# Side-chain swaps in a minibinder against a Micrococcales head-to-tail stopper

The binder covers a mixed surface on the head-to-tail stopper from Micrococcales, where strands, loops and a helical segment present aromatic and aliphatic side chains among charged ones. It is a 73-residue minibinder that meets this surface mainly through its second and third helices.

Target sequence: MSELDDFYVHTVTVETLTGTDGYGRELFAAPVILTPPDTGVFVEQKRRMVRDANGAEVISESTVYGRPEAADLFLPGSRVTYRGATSHVLTVALNDSGDLELPDHIQVALT

Starting binder sequence: NPSPRALRRMQRMLREMRRLLRHGGYRPKELAFFQTLLAAMEAAVEDGEIPDEEVLAMLDRIIALMRRHSRGQ

Predicted structure:
Amino acid sequence: MSELDDFYVHTVTVETLTGTDGYGRELFAAPVILTPPDTGVFVEQKRRMVRDANGAEVISESTVYGRPEAADLFLPGSRVTYRGATSHVLTVALNDSGDLELPDHIQVALT
Amino acid sequence: NPSPRALRRMQRMLREMRRLLRHGGYRPKELAFFQTLLAAMEAAVEDGEIPDEEVLAMLDRIIALMRRHSRGQ
């Protein structure tokens, strides 16, 4: 159990971007609900500047902190719904502390 | 919406986190990690959606973690 488990008190719904169809429409996986106590996240509603995959500076309106196991759900372009508002994943970063023995976690920047 | 008593306690605990960040002798990666947790907890206190006792418990555990990794006074 991570020392951050009690920190993850928020619920989000994630629709992972899986590709495009033959007409260029984005395809999303079935919604996955991430919710306390086992799969919850923490949503920080704070604007910050991030760089997207192309190196462009973009404004992120919120950040999702979560367990490393959830990283594959948050592919760039995926939809994330929190408290009825839907945003898209800009970036996902895995924070592995290595030999520092701090709790590993992901940070997901949302539009 | 924290009660006035809970809010005062939360603010004291946030001040302790800030003190630890300044004086804890943390390595750069530790510092970045704890700065992230401070920002998240400041947001949680401001937001007021999480019950007081849960926020206080979160702060208490984070401070314990920070003290365990501290090389300062």

All structures and binding effects described here are computed, and none has been measured. Each mutant is compared with the template, the best design up to that point, beginning with the starting binder. Swaps are always in the binder, and target residues are labelled as such.

## A40→I

A40, in helix 2, rests against target F7 and F42. Replacing it with isoleucine is expected to enhance affinity, and the mutant becomes the template. I40 keeps both contacts and also reaches target Y65, so the larger, branched side chain probably fills the space among these rings better. Elsewhere, binder E49 gains a salt bridge to target R83.

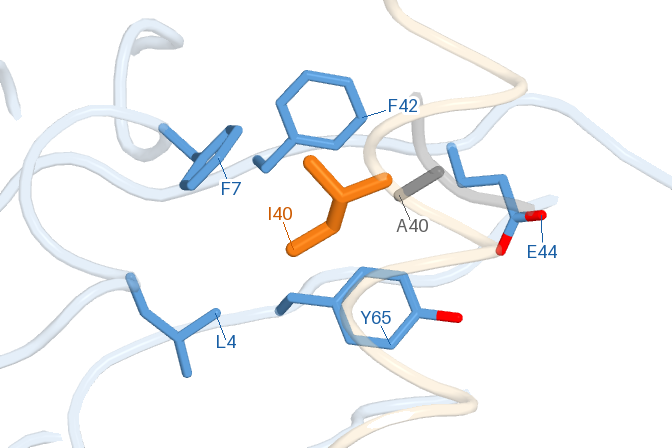
A40→I near target F7, F42 and Y65, with the old side chain gray, the new one orange and target residues blue. The close-ups each come from a single predicted structure, whose polar contacts are dashed; the discussion ignores those that don't recur across predictions.

## K29→L/L37→I

In helix 2, K29 lies against target D96 and S97 and hydrogen-bonds to the backbone of the former, while L37 contacts target L4. The mutant is less likely to bind, by the model, and is set aside. It cannot be placed reliably on the target, so its contacts are unknown. A leucine side chain cannot donate the lysine's hydrogen bond, but either swap could be responsible.

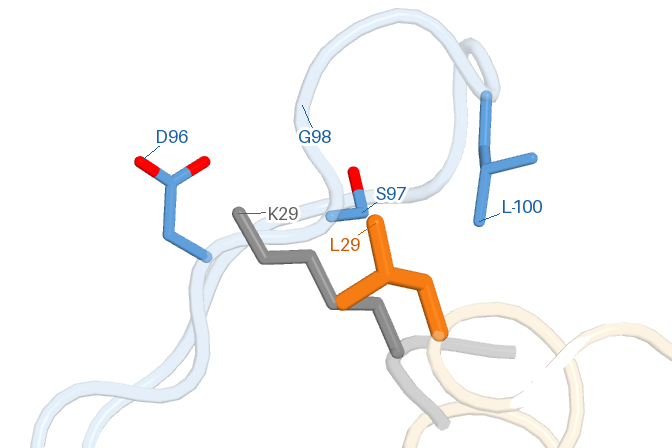
The site of K29→L, with target D96, S97, G98 and L100.

## F33→R

The ring of F33, in helix 2, sits among target L4, L102 and P103. Arginine here is predicted to be damaging, and the template stands. R33 touches target N95, L100 and L102 and hydrogen-bonds to target S97 and the P103 backbone, but it leaves target L4. Binder K29 also loses its bond to the target backbone. The new polar contacts may not repay the cost of bringing a charge into a largely nonpolar patch.

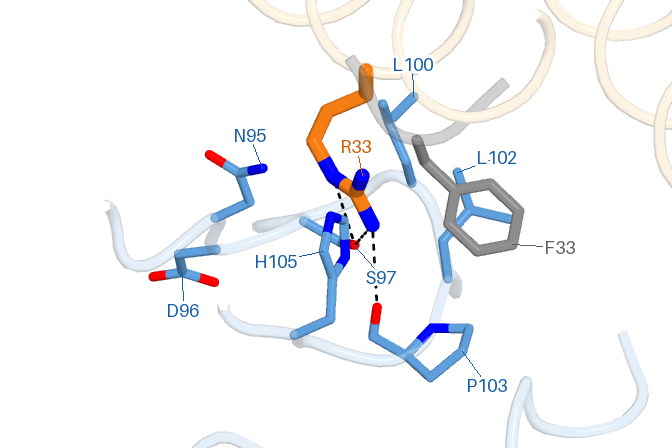
F33→R among target N95, S97, L100, L102 and P103.

## E46→R

E46, in helix 2, has no lasting contact with the target. The swap to arginine is predicted to be advantageous and is carried forward. R46 only grazes target E44 and K46, so packing explains little. One plausible reason is electrostatic: the target is acidic overall, and the swap replaces a negative charge near target E44 with a positive one.

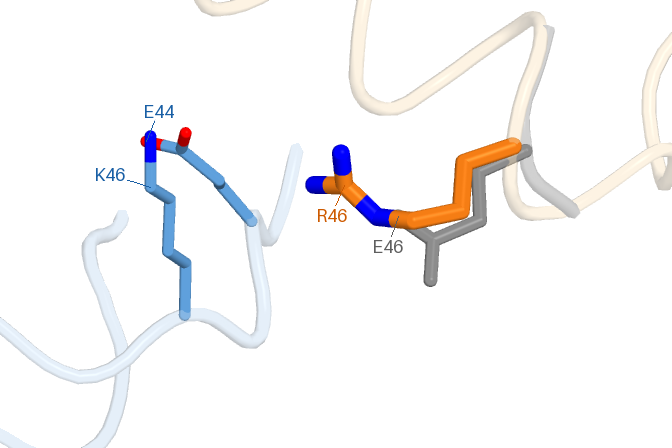
E46→R beside target E44 and K46.

## I50→F/R61→Y

I50, in the loop between helices 2 and 3, brushes target V9, and R61 in helix 3 forms a salt bridge with target D6. Together the swaps are expected to reduce affinity, and neither is kept. F50 lies against target V9 and F42, while Y61 meets target E3 and forms no salt bridge. Losing the charge pair may outweigh the added packing, although the two effects are not separated.

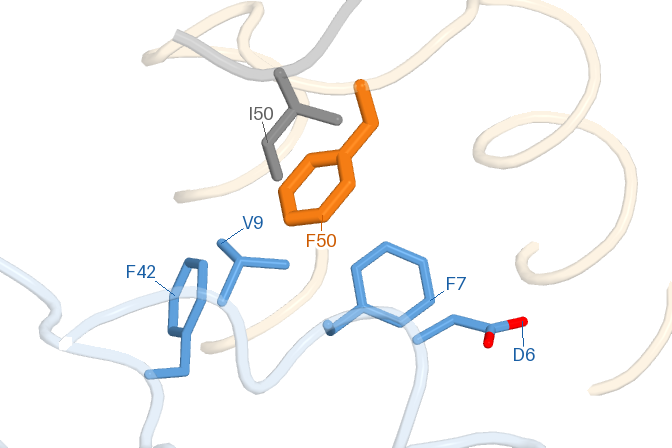
I50→F with target D6, F7, V9 and F42.

## F33→N/R61→K

In this template F33 contacts target L102 and P103, and R61 still pairs with target D6. By the model, the mutant is more likely to bind, and it becomes the template. N33 sits against target L100 and L102, and K61 forms a salt bridge with target E3. Binder F34 and L37 gain contacts with target L100 and L102, respectively. This repacking may compensate for the missing ring while lysine preserves a useful charge, but neither swap can be credited alone.

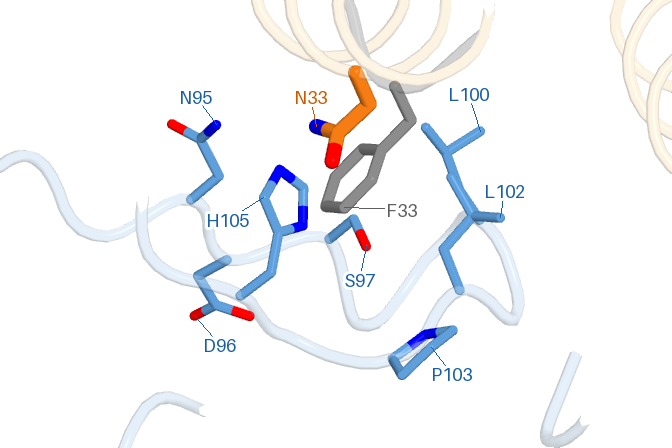
F33→N near target L100, L102, P103 and H105.

## N33→F/I62→A

N33 touches target L100 and L102, and I62 in helix 3 touches target M1. Restoring the ring while shortening residue 62 is expected to enhance affinity, and both swaps are kept. The binder shifts on the target, with F33 settling among target L4, L102 and P103 and A62 meeting target F7. The ring plausibly suits this nonpolar patch, and alanine may let helix 3 seat differently. Their separate contributions are unknown.

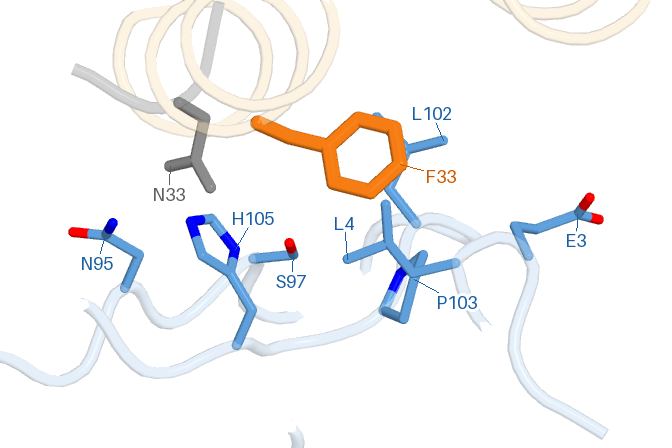
N33→F with target L4, L102, P103 and H105.

## A39→D/L65→M

A39, in helix 2, makes only glancing contact with target E44 and Y65, and L65 in helix 3 leans on target E3. The pair is predicted to be tolerated, with essentially no change, so the template stays. D39 forms a salt bridge with target R48 but also lies near the like charge of target E44, and these effects may offset each other. M65 keeps the contact that leucine made.

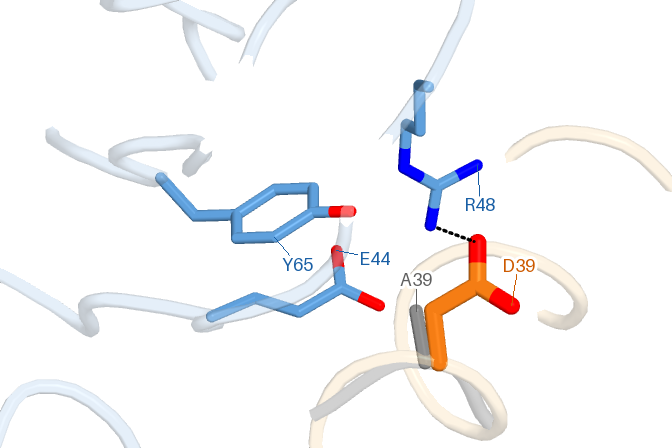
A39→D beside target E44, R48 and Y65.

## I40→L/E49→K

I40 contacts target F7, F42 and Y65, while the loop residue E49 pairs with target R83. The mutant is far less likely to bind, by the model, and is dropped. L40 retains target F42 and Y65 but misses F7, and K49 places a positive charge next to target R83. Turning an attraction into a repulsion is a likely cause, possibly compounded by the altered branching at position 40.

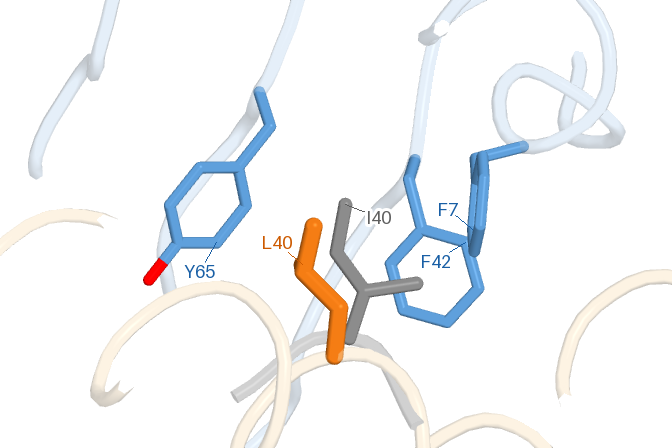
I40→L among target F7, F42 and Y65.

## F33→Y/E49→R

F33 occupies the patch formed by target L4, L102 and P103, and E49 holds its salt bridge to target R83. These swaps are predicted to be severely damaging and are not kept. No dependable bound arrangement emerges, so contacts cannot explain the result. As in the previous mutant, residue 49 turns positive, which suggests repulsion from target R83, though the tyrosine hydroxyl may also contribute.

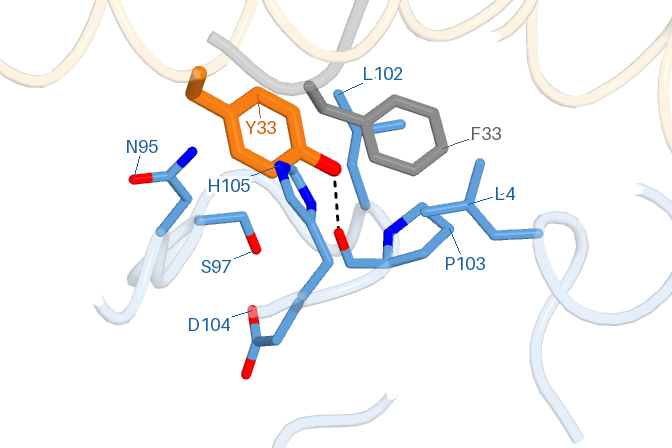
The site of F33→Y, with target L4, L102, P103 and H105.

## I40→Y/I50→T

I40 sits against target F7, F42 and Y65, and I50 lightly touches target V9. Changing both is expected to reduce affinity sharply, leaving the template in place. Y40 only skims target F42, T50 has no persistent partner, and binder T36 loses a hydrogen bond to target H105. Tyrosine may be too bulky for the space that isoleucine fills, and threonine also removes nonpolar surface from the loop.

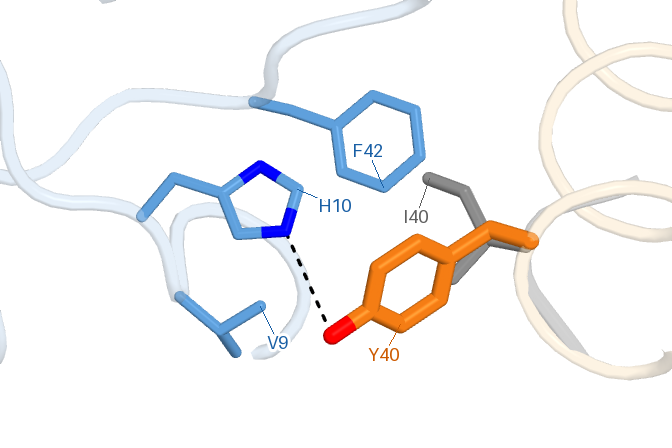
I40→Y with target V9, H10 and F42, the old binder laid onto the new pose.

## A39→D/E54→Q

A39 is in marginal contact with target E44 and Y65, as is E54, in helix 3, with target V9. This combination is predicted to be advantageous and becomes the template. D39 again pairs with target R48 close to target E44, and Q54 still just reaches target V9. Binder D47 gains a hydrogen bond to target H10, and binder F33 replaces T36 against target H105.

Because A39→D gives no net gain alongside L65→M, the accompanying swap appears to matter. Removing a negative charge at 54 may help against an acidic target, or M65 may have masked a benefit of D39.

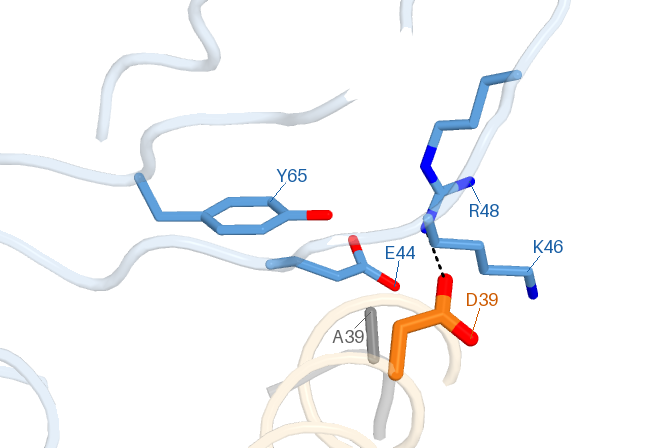
A39→D with target E44, K46, R48 and Y65.

## E30→K/I40→Q

E30, in helix 2, lies along target L102, and I40 now contacts target F42 and Y65. The model rates this mutant less likely to bind, and it is not carried forward. K30 touches target L100 and L102, and Q40 keeps both aromatic neighbours, so the contacts show no obvious loss. A polar amide may be a poorer partner for those rings than isoleucine, but the charge reversal at 30 could also be at fault.

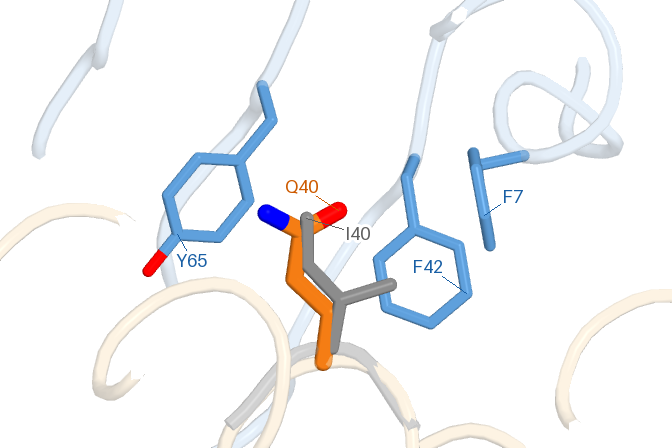
I40→Q near target F7, F42 and Y65.

## T36→M

T36, in helix 2, rests on target Y65. Methionine is predicted to be tolerated without a clear gain, so the template keeps threonine. M36 extends to target H105 as well as Y65, while binder D47 loses its hydrogen bond to target H10 and binder K61 its packing against target D6. The gains and losses may roughly balance.

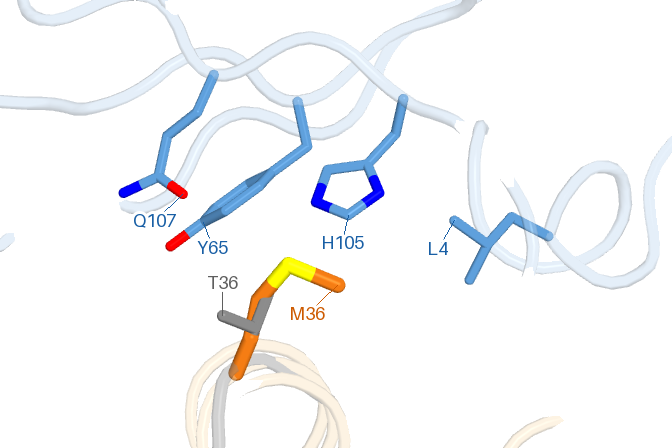
T36→M with target L4, Y65, H105 and Q107.

## F33→Y/D47→L

F33 contacts target L4, L102, P103 and H105. D47, late in helix 2, hydrogen-bonds to target H10 and forms a salt bridge with target R83. The double swap is expected to reduce affinity greatly and is discarded. Y33 gains a hydrogen bond to the backbone of target P103 but loses target L4, and L47 keeps only a faint contact with target H10. Loss of the aspartate's polar interactions is a plausible cause, although tyrosine may share the blame.

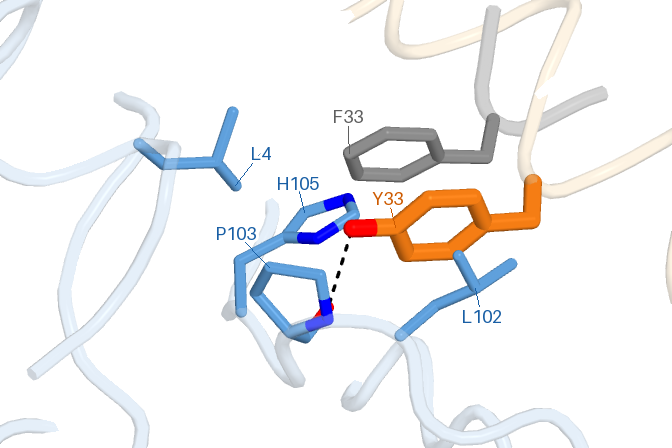
F33→Y among target L4, L102, P103 and H105.

## A44→I/R46→Q

A44, in helix 2, sits against target F42, and R46 lies at the edge of target Q45 and K46. The mutant is predicted to be highly damaging, and the template is retained. I44 still meets target F42, but Q46 has no stable contact. Binder A43 comes away from target F42 and E44, and binder D47 loses its bond to target H10. The larger residue at 44 may prop the helix off the surface, and the mutant also gives up the arginine that was favorable as a single swap.

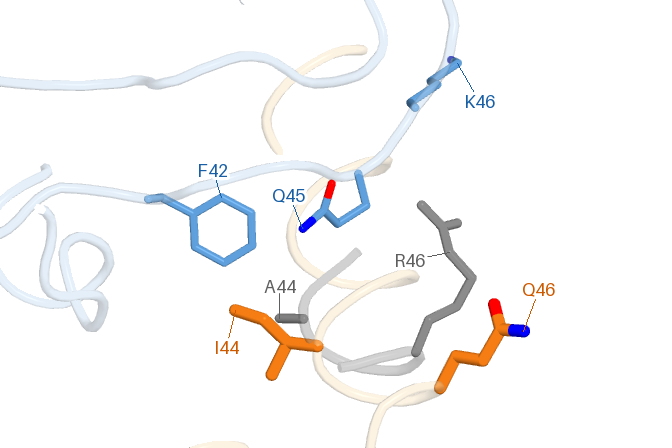
A44→I/R46→Q beside target F42, Q45 and K46.

## The combined swaps: A39→D/A40→I/E46→R/E54→Q/R61→K/I62→A

The best design overall is the template produced by A39→D/E54→Q. It differs from the start at six positions, residue 33 having returned to phenylalanine. By the model it is far more likely to bind than the starting binder, and its interface is predicted with confidence.

Final binder sequence: NPSPRALRRMQRMLREMRRLLRHGGYRPKELAFFQTLLDIMEAAVRDGEIPDEQVLAMLDKAIALMRRHSRGQ

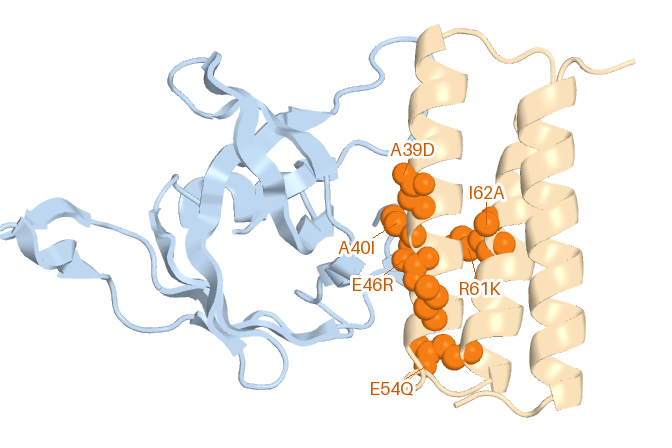
The whole final complex, with the target pale blue, the binder pale orange and the side chains that differ from the start as orange spheres.

## What the target wants from a binder

The predictions favor a largely nonpolar face on helix 2. Isoleucine at 40, against target F42 and Y65, is supported by a single swap. Phenylalanine at 33 covers target L4, L102, P103 and H105, although asparagine also serves in one favorable pair. Binder F34, L37 and M41 extend this face over target L102 and F7, and small alanines at 43 and 44 lie against target F42. Position 36 accepts threonine or methionine.

Around this face, the favored designs carry acidic residues at 47 and 49 near target R83, and arginine at 46. Aspartate at 39, facing target R48, is favored together with glutamine at 54. On helix 3, they hold positive side chains at 61 and 68 near target D6 and E3, with M58 and a small residue at 62 against target F7.

The predictions argue most directly against arginine at 33. Evidence from paired swaps, which is less certain, also disfavors a positive charge at 49, leucine at 47, tyrosine at 33 or 61, added bulk at 44, and leucine, tyrosine or glutamine in place of isoleucine at 40.